User: What surface of the eclosion hormone-like protein from Rhipicephalinae ticks does this nanobody cover?

Target: MTWKPQLNWACVAIAVVHLVAARISTRLPEATMICIENCGQCKIMYGEYFDGGKCAEECVSTVGYIQPDCDIADTIIKYLRRKP

Starting nanobody: QVQLVESGGGLVQAGGSLRLSCAASGSTSGIFAMGWYRQAPGKQRDFLAVILSSGGANYADSVKGRFTISRDNAKNTAYLQMNSLKVEDTAVYYCAALGAWYELPRYWGQGTQVTVSS

The two are predicted to dock like this:
């Protein structure tokens, strides 16, 4: 079962569902992975304008502290670039 | 879809080492991160390490210095080198892969058992 694109999923401690699952809930020890997943979502939303690599590298270096949110410009503006 | 297959688990004495492998197959072009988790009986699944396709890696504090994650991008395979193993490292170890695309869940392998005897 694939993840639905509703963004309230990104914030939900599960309902979701067994699968994500064998679990579906997000865990605090996974902050880096959640951060990286958010970068990927932003890359899908913004395509060539979004630097997913820089975003993911900063997730790793900050252990997920940066927490990008694709709906909140201030959290992602540094990863957006002008297309040449 | 992506399939992940872990290997390399087994029984090892405390102080010993094991190297786990996780081979990804299928539609692997969307994967930009691979990681390792473990779950001991009765406990939550714990994050251990993640590595990006660029080679950037991060570790849980509990294994930093003892475990090393690496990957071979040409083979779409991630490795976990586990040194100085302790009895508390006994768990089922799971590989995970991250695509970042809207409908992609985190992909999981079936798990491989690691048992550390004293």
């Amino acid at each position: 079962m694939t993840w639905k694109p509703q963004l309230n999923w990104a914030c939900v401690a599960i309902a979701v569902v067994h699968l994500v699952a064998a679990r579906i809930s997000t865990r605090l020890p996974e902050a880096t992975m959640i951060c990286i997943e958010n970068c990927g979502q932003c890359k899908i939303m913004y395509g060539e304008y979004f630097d997913g690599g820089k975003c993911a590298e900063e997730c790793v270096s900050t252990v997920g502290y940066i927490q990008p949110d694709c709906d909140i410009a201030d959290t992602i503006i540094k990863y957006l670039r002008r297309k040449p | 879809q992506v399939q992940l297959v872990e290997s390399g688990g087994g029984l090892v004495q405390a102080g010993g080492s094991l190297r786990l492998s996780c081979a990804a197959s299928g539609s692997t072009s969307g994967i930009f991160a691979m990681g390792w988790y473990r779950q001991a009986p009765g406990k939550q699944r714990d994050f251990l390490a993640v590595i990006l396709s660029s080679g950037g890696a991060n570790y849980a504090d509990s294994v930093k210095g003892r475990f090393t994650i690496s990957r071979d991008n040409a083979k779409n395979t991630a490795y976990l080198q586990m040194n100085s193993l302790k009895v508390e490292d006994t768990a089922v170890y799971y590989c995970a892969a991250l695509g970042a695309w809207y409908e992609l869940p985190r992909y999981w392998g079936q798990g491989t058992q690691v048992t550390v005897s004293s």

Reply: It covers a mostly helical surface, where the target's hydrophobic Met33, Ile36, Ile44 and Val60 lie alongside acidic Glu30, Glu37 and Glu57. All three CDR loops and part of the framework contribute. Every structure and binding effect described here is computed rather than measured.

Numbering is sequential along each chain, without an antibody scheme. Each variant is built on and compared with the parent, the best design so far.

User: Does E103L+R106H improve complementarity with the target?

Reply: No, predicted binding worsens. In the parent's CDR3, Glu103 has no steady contact, while Arg106 forms salt bridges with target Glu30 and Glu37 and rests against Met33. The variant cannot be placed reliably, so its contacts are unknown. Shorter, mostly neutral histidine probably gives up those bridges, though the edits are not separated.

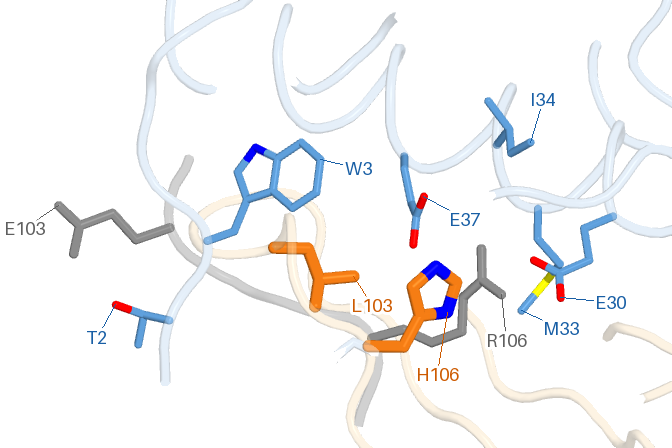
E103L+R106H overlaid on the parent's pose near target Glu30, Met33 and Glu37, with old side chains gray, new ones orange and target residues blue. Throughout, dashed lines are the polar contacts of just the one model drawn; a bond that most other predictions lack is treated as absent in the text.

User: Would L52F+Y102I+R106K be a step backward?

Reply: Yes, modelled binding worsens. Leu52 in CDR2 nestles among target Ile36, Ala56, Glu57 and Val60, and Tyr102 in CDR3 meets target Ile44. The new pose is uncertain. Phenylalanine may be too bulky, and lysine keeps Arg106's charge without its broad hydrogen-bonding head, but any of the edits could be responsible.

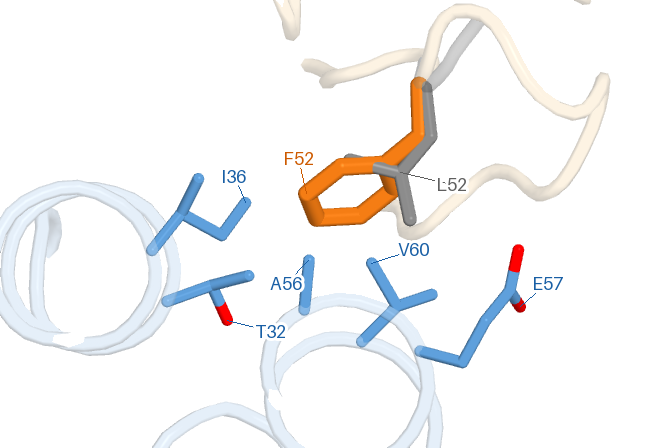
L52F overlaid on the parent's pose beside target Ile36, Ala56, Glu57 and Val60.

User: Determine whether binding rises after S54T.

Reply: No, it is predicted to fall. Ser54 in CDR2 hydrogen-bonds to target Glu57. Threonine keeps a hydroxyl, yet no dependable pose emerges, perhaps because its extra methyl disturbs the bond's geometry.

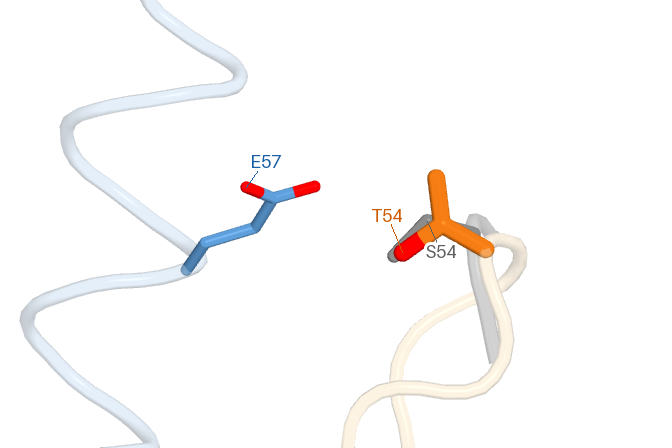
S54T beside target Glu57.

User: Does W101I improve the fit at the interface?

Reply: No, computed binding worsens. Trp101 in CDR3 lies against target Lys43 and Ile44, while the variant's placement is unclear. Isoleucine may be too short to cover that patch in this parent.

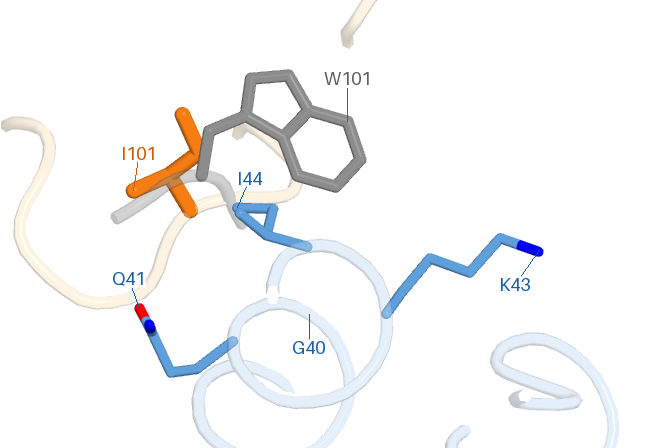
W101I near target Lys43 and Ile44.

User: Would N58S+A100L+P105T set the binder back?

Reply: No, it is a large predicted step forward and becomes the parent. In CDR3, Ala100 only grazes target Ile44, whereas Leu100 settles against Gly40, Lys43 and Ile44. In CDR2, Ser58 trades Asn58's hydrogen bond to the target's Val60 backbone for faint contacts. Binder position 105 has no steady contact either way.

Elsewhere, binder Phe32, Phe47 and Val50 gain target Gly52, Glu30 and Ile36, respectively, while binder Tyr102 loses Ile44. Leucine's added hydrophobic coverage is a plausible explanation, but no edit is isolated.

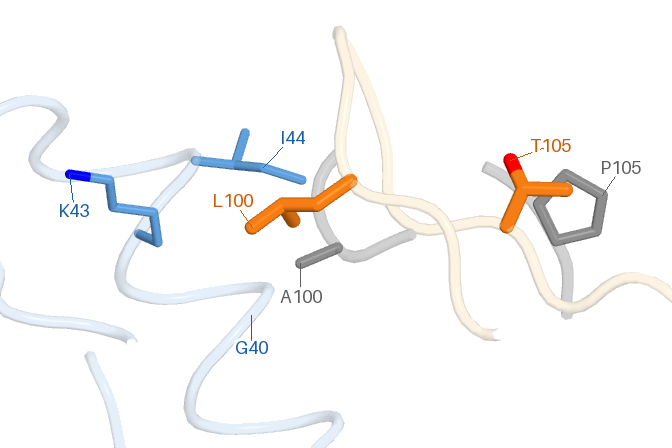
A100L+P105T near target Gly40, Lys43 and Ile44, with the old binder overlaid on the new pose.

User: Does binding rise after S54Y+L98Y?

Reply: No, predicted binding falls sharply. Binder Ser54 bonds to target Glu57, and Leu98 in CDR3 sits against target Ile36 and Glu37. The variant has no trustworthy pose, and either large ring could crowd the interface.

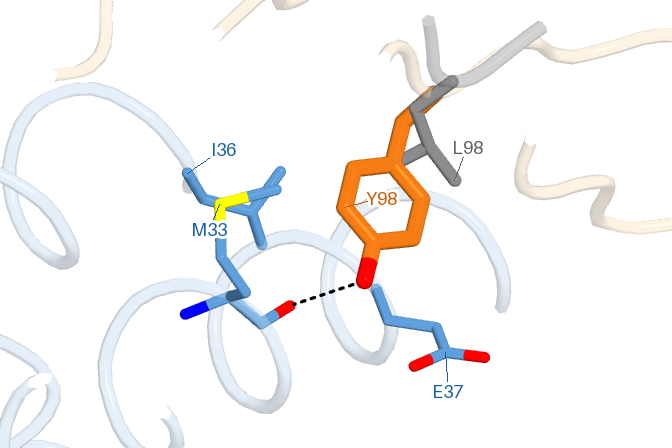
L98Y beside target Met33, Ile36 and Glu37.

User: Does V50L+L52T+S58F improve complementarity?

Reply: No, modelled binding is far worse. In CDR2, Val50 contacts target Met33 and Ile36, Leu52 fills the space between target Ile36 and Val60, and Ser58 skims target Thr32, Val60 and Val63. The new contacts are unresolved. Threonine may weaken hydrophobic packing while the other edits add awkward bulk.

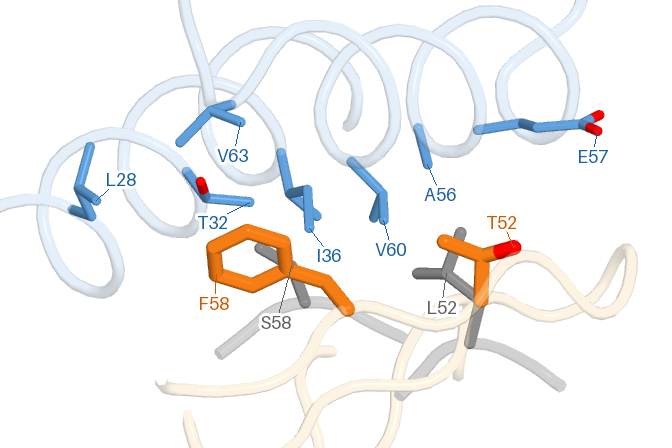
L52T+S58F near target Thr32, Ile36, Val60 and Val63.

User: Would A33I+V50A+L100M be a step backward?

Reply: Yes, a large one in the prediction. Ala33 in CDR1 only brushes target Ile36, while binder Val50 and Leu100 provide close hydrophobic contacts. Without a reliable new pose, crowding by isoleucine, a gap left by alanine and looser packing by methionine all remain possible.

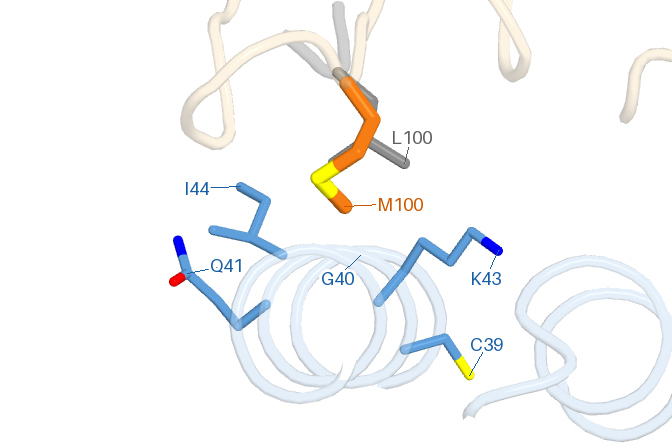
L100M overlaid on the parent's pose near target Gly40, Lys43 and Ile44.

User: Determine whether binding rises after A57T+L98F.

Reply: No, computed binding drops steeply. Ala57 in CDR2 hardly reaches target Val60, and binder Leu98 contacts target Ile36 and Glu37. The variant's pose is uncertain. A ring at position 98 again accompanies a loss, suggesting limited room, though neither ring is tested alone.

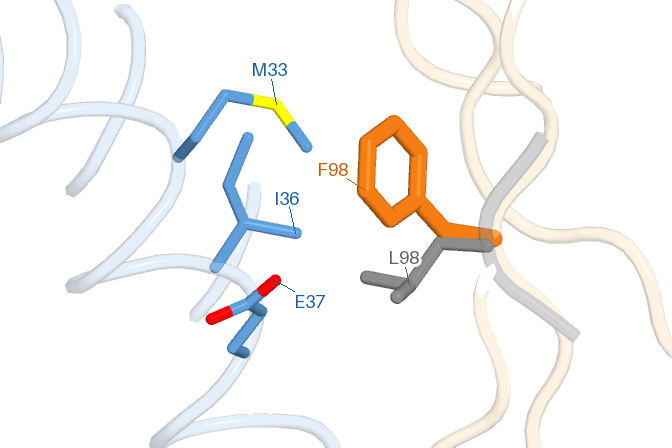
L98F overlaid on the parent's pose near target Met33, Ile36 and Glu37.

User: Does F32T+V50P+L52W make the surfaces fit better?

Reply: No, predicted binding worsens greatly. Phe32 in CDR1 spans target Ile36, Cys39, Gly40, Gly52 and Ala56, sharing Ile36 with binder Val50 and Leu52. No clear arrangement emerges for the variant. Threonine probably covers less surface, proline may distort the strand, and tryptophan may not fit.

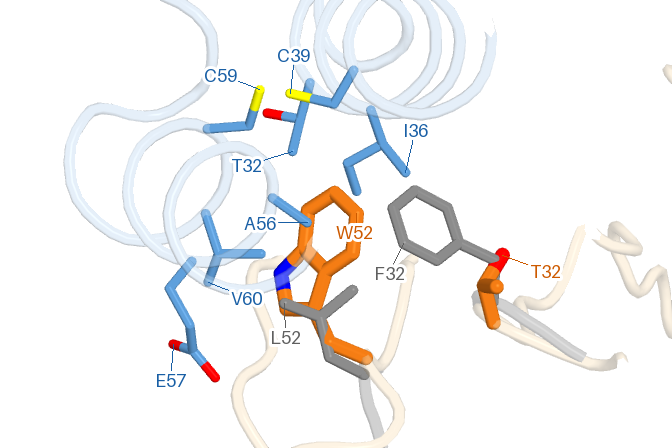
F32T+L52W overlaid on the parent's pose near target Ile36, Cys39, Ala56 and Val60.

User: Would L98V be a step backward?

Reply: No, it is a predicted step forward, and this variant becomes the parent. Binder Leu98 contacts target Ile36 and Glu37, while Val98 keeps only Glu37. The contacts do not explain the gain, though a compact side chain may let CDR3 settle more comfortably.

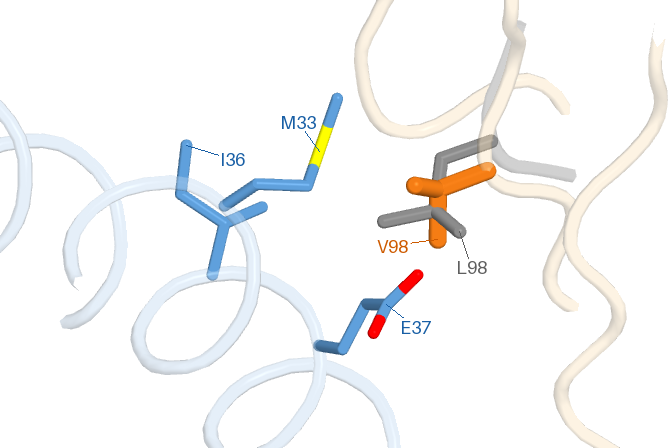
L98V beside target Met33, Ile36 and Glu37.

User: Does binding rise with A33V+S54E+G56Y?

Reply: No, it is expected to fall a long way. Binder Ala33 and Gly56 make only glancing contacts, while Ser54 bonds to target Glu57. The variant cannot be positioned with confidence. Glutamate could replace that bond with charge repulsion, and tyrosine could restrict CDR2 where glycine allows flexibility.

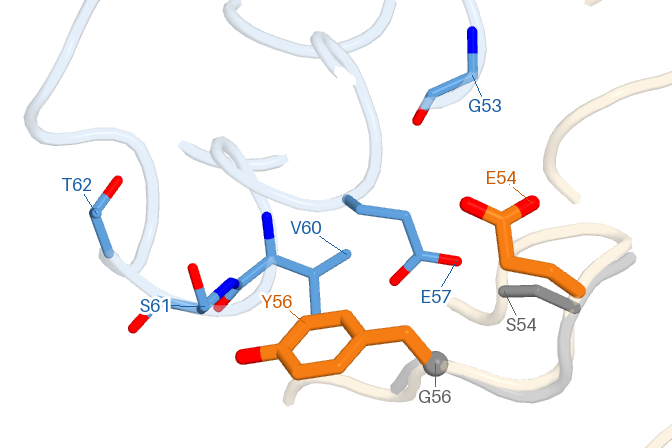
S54E+G56Y overlaid on the parent's pose near target Glu57 and Val60.

User: Does L52Y improve complementarity?

Reply: No, modelled binding is much worse. Binder Leu52's seat among target Ile36, Ala56, Glu57 and Val60 gives way to an uncertain pose. This single edit suggests that a large ring with a polar tip suits the site poorly.

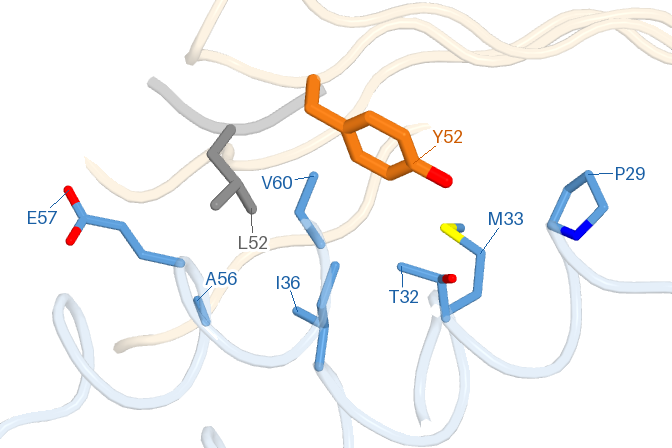
L52Y among target Ile36, Ala56, Glu57 and Val60.

User: Would F32R set the binder back?

Reply: Yes, predicted binding worsens greatly. Binder Phe32 covers the patch around target Ile36, Cys39 and Gly40, whereas Arg32 holds no steady contact. Binder Ala33 and Val98 gain target Ile36 and Met33, respectively, but binder Leu104 loses target Glu37. A flexible, charged side chain seems a poor substitute for a flat ring on this nonpolar surface.

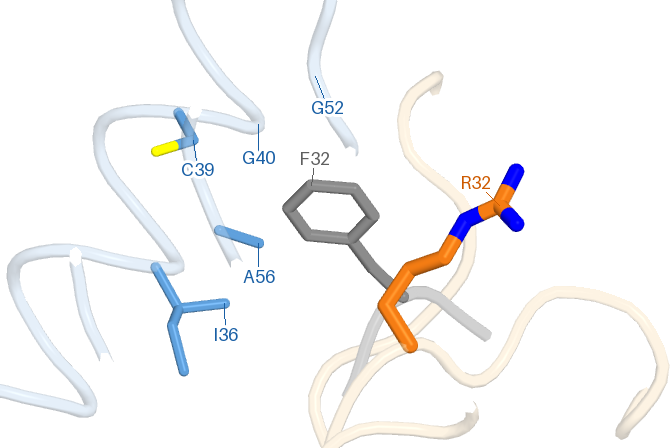
F32R near target Ile36, Cys39, Gly40, Gly52 and Ala56.

User: Determine whether binding rises after L52I+W101G.

Reply: Yes, computed binding rises, making this the parent. Binder Ile52 keeps leucine's target partners, and binder Ser58 gains a hydrogen bond to target Thr32. Trp101 only grazes target Ile44 by this stage, as does Gly101, so the ring may be dispensable once binder Leu100 covers that patch. Neither edit can be credited alone.

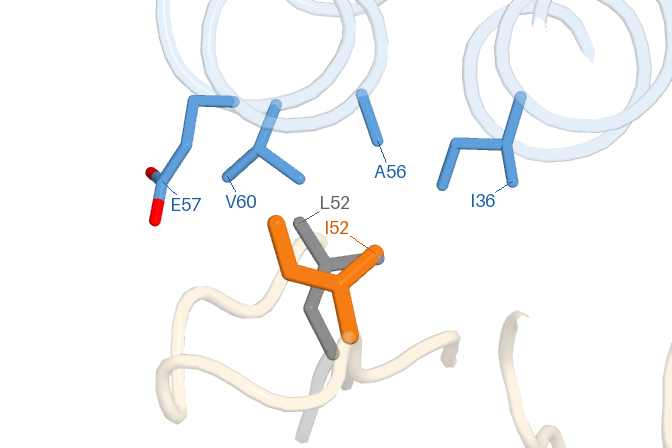
L52I among target Ile36, Ala56, Glu57 and Val60.

User: Does I52R+G56E improve the fit?

Reply: No, predicted binding is far worse. Binder Ile52 occupies a largely hydrophobic site, and Gly56 just reaches target Val60. The new contacts cannot be established. Burying arginine may be costly despite nearby target Glu57, which could also repel the added glutamate.

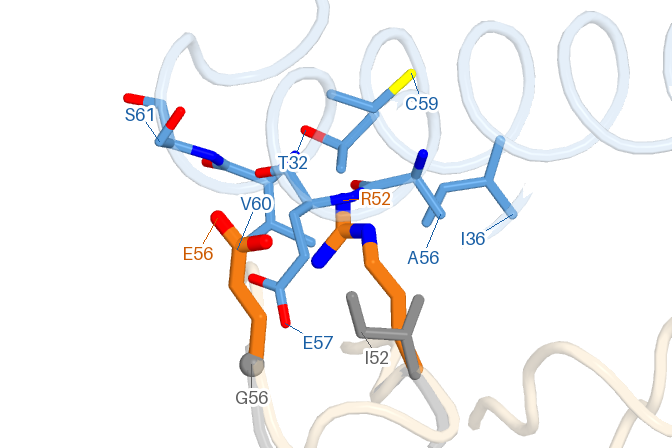
I52R+G56E overlaid on the parent's pose near target Ile36, Glu57 and Val60.

User: Would S58Y+V98N be a step backward?

Reply: Yes, modelled binding falls sharply. Binder Ser58 hydrogen-bonds to target Thr32, and Val98 rests against target Glu37. The variant lacks a dependable pose. Tyrosine may be too long to preserve the bond, and polar asparagine may pack less well than valine.

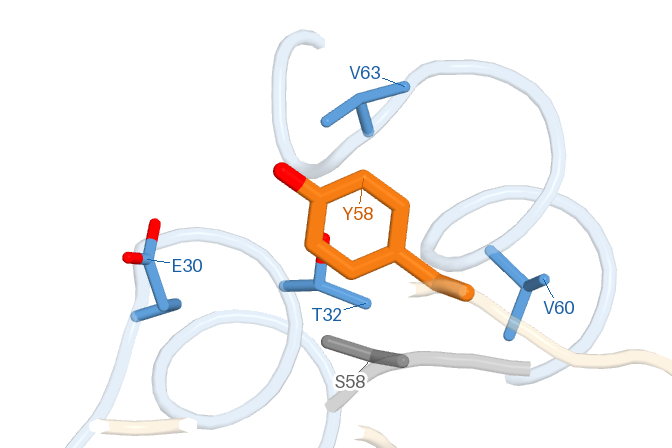
S58Y near target Thr32, Val60 and Val63.

User: Which design is best overall?

Reply: The one carrying L52I+N58S+L98V+A100L+W101G+P105T. It has a confidently modelled interface and is predicted to bind far better than the starting nanobody.

Final nanobody: QVQLVESGGGLVQAGGSLRLSCAASGSTSGIFAMGWYRQAPGKQRDFLAVIISSGGASYADSVKGRFTISRDNAKNTAYLQMNSLKVEDTAVYYCAAVGLGYELTRYWGQGTQVTVSS

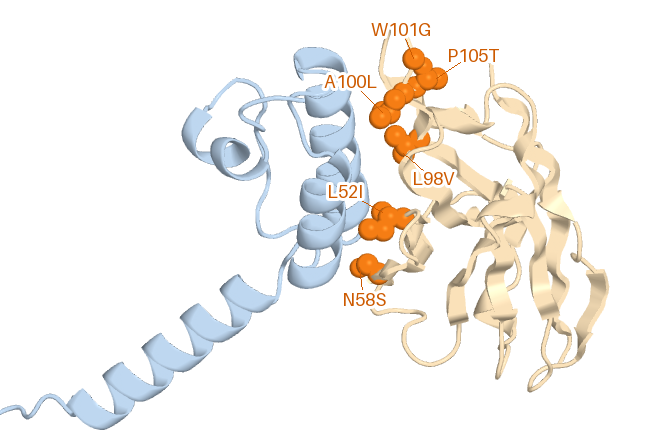
The whole final complex, with the target pale blue, the binder pale orange and side chains that differ from the start as orange spheres.

User: What does this target want from a binder?

Reply: The predictions favor closely fitted hydrophobic side chains: the binder's aromatic Phe32 over target Ile36 and Gly40, Val50 against Met33, and branched Ile52 between Ile36 and Val60. In CDR3, they favor compact Val98 and hydrophobic Leu104 beside target Glu37, with Leu100 reaching Lys43 and Ile44. Framework Tyr37 and Phe47 cover target Glu30 and Met33.

For polar contacts, they favor binder Arg106 bridging target Glu30 and Glu37, and small Ser58 bonding to target Thr32. Binder Ser54 also appears worth keeping, although its bond to Glu57 is not among the final contacts.

They argue against arginine at binder position 32, tyrosine at 52 and threonine at 54. Less directly, combined edits caution against replacing Arg106, putting charge at 52, adding rings at 52, 58 or 98, and placing acidic side chains near target Glu57.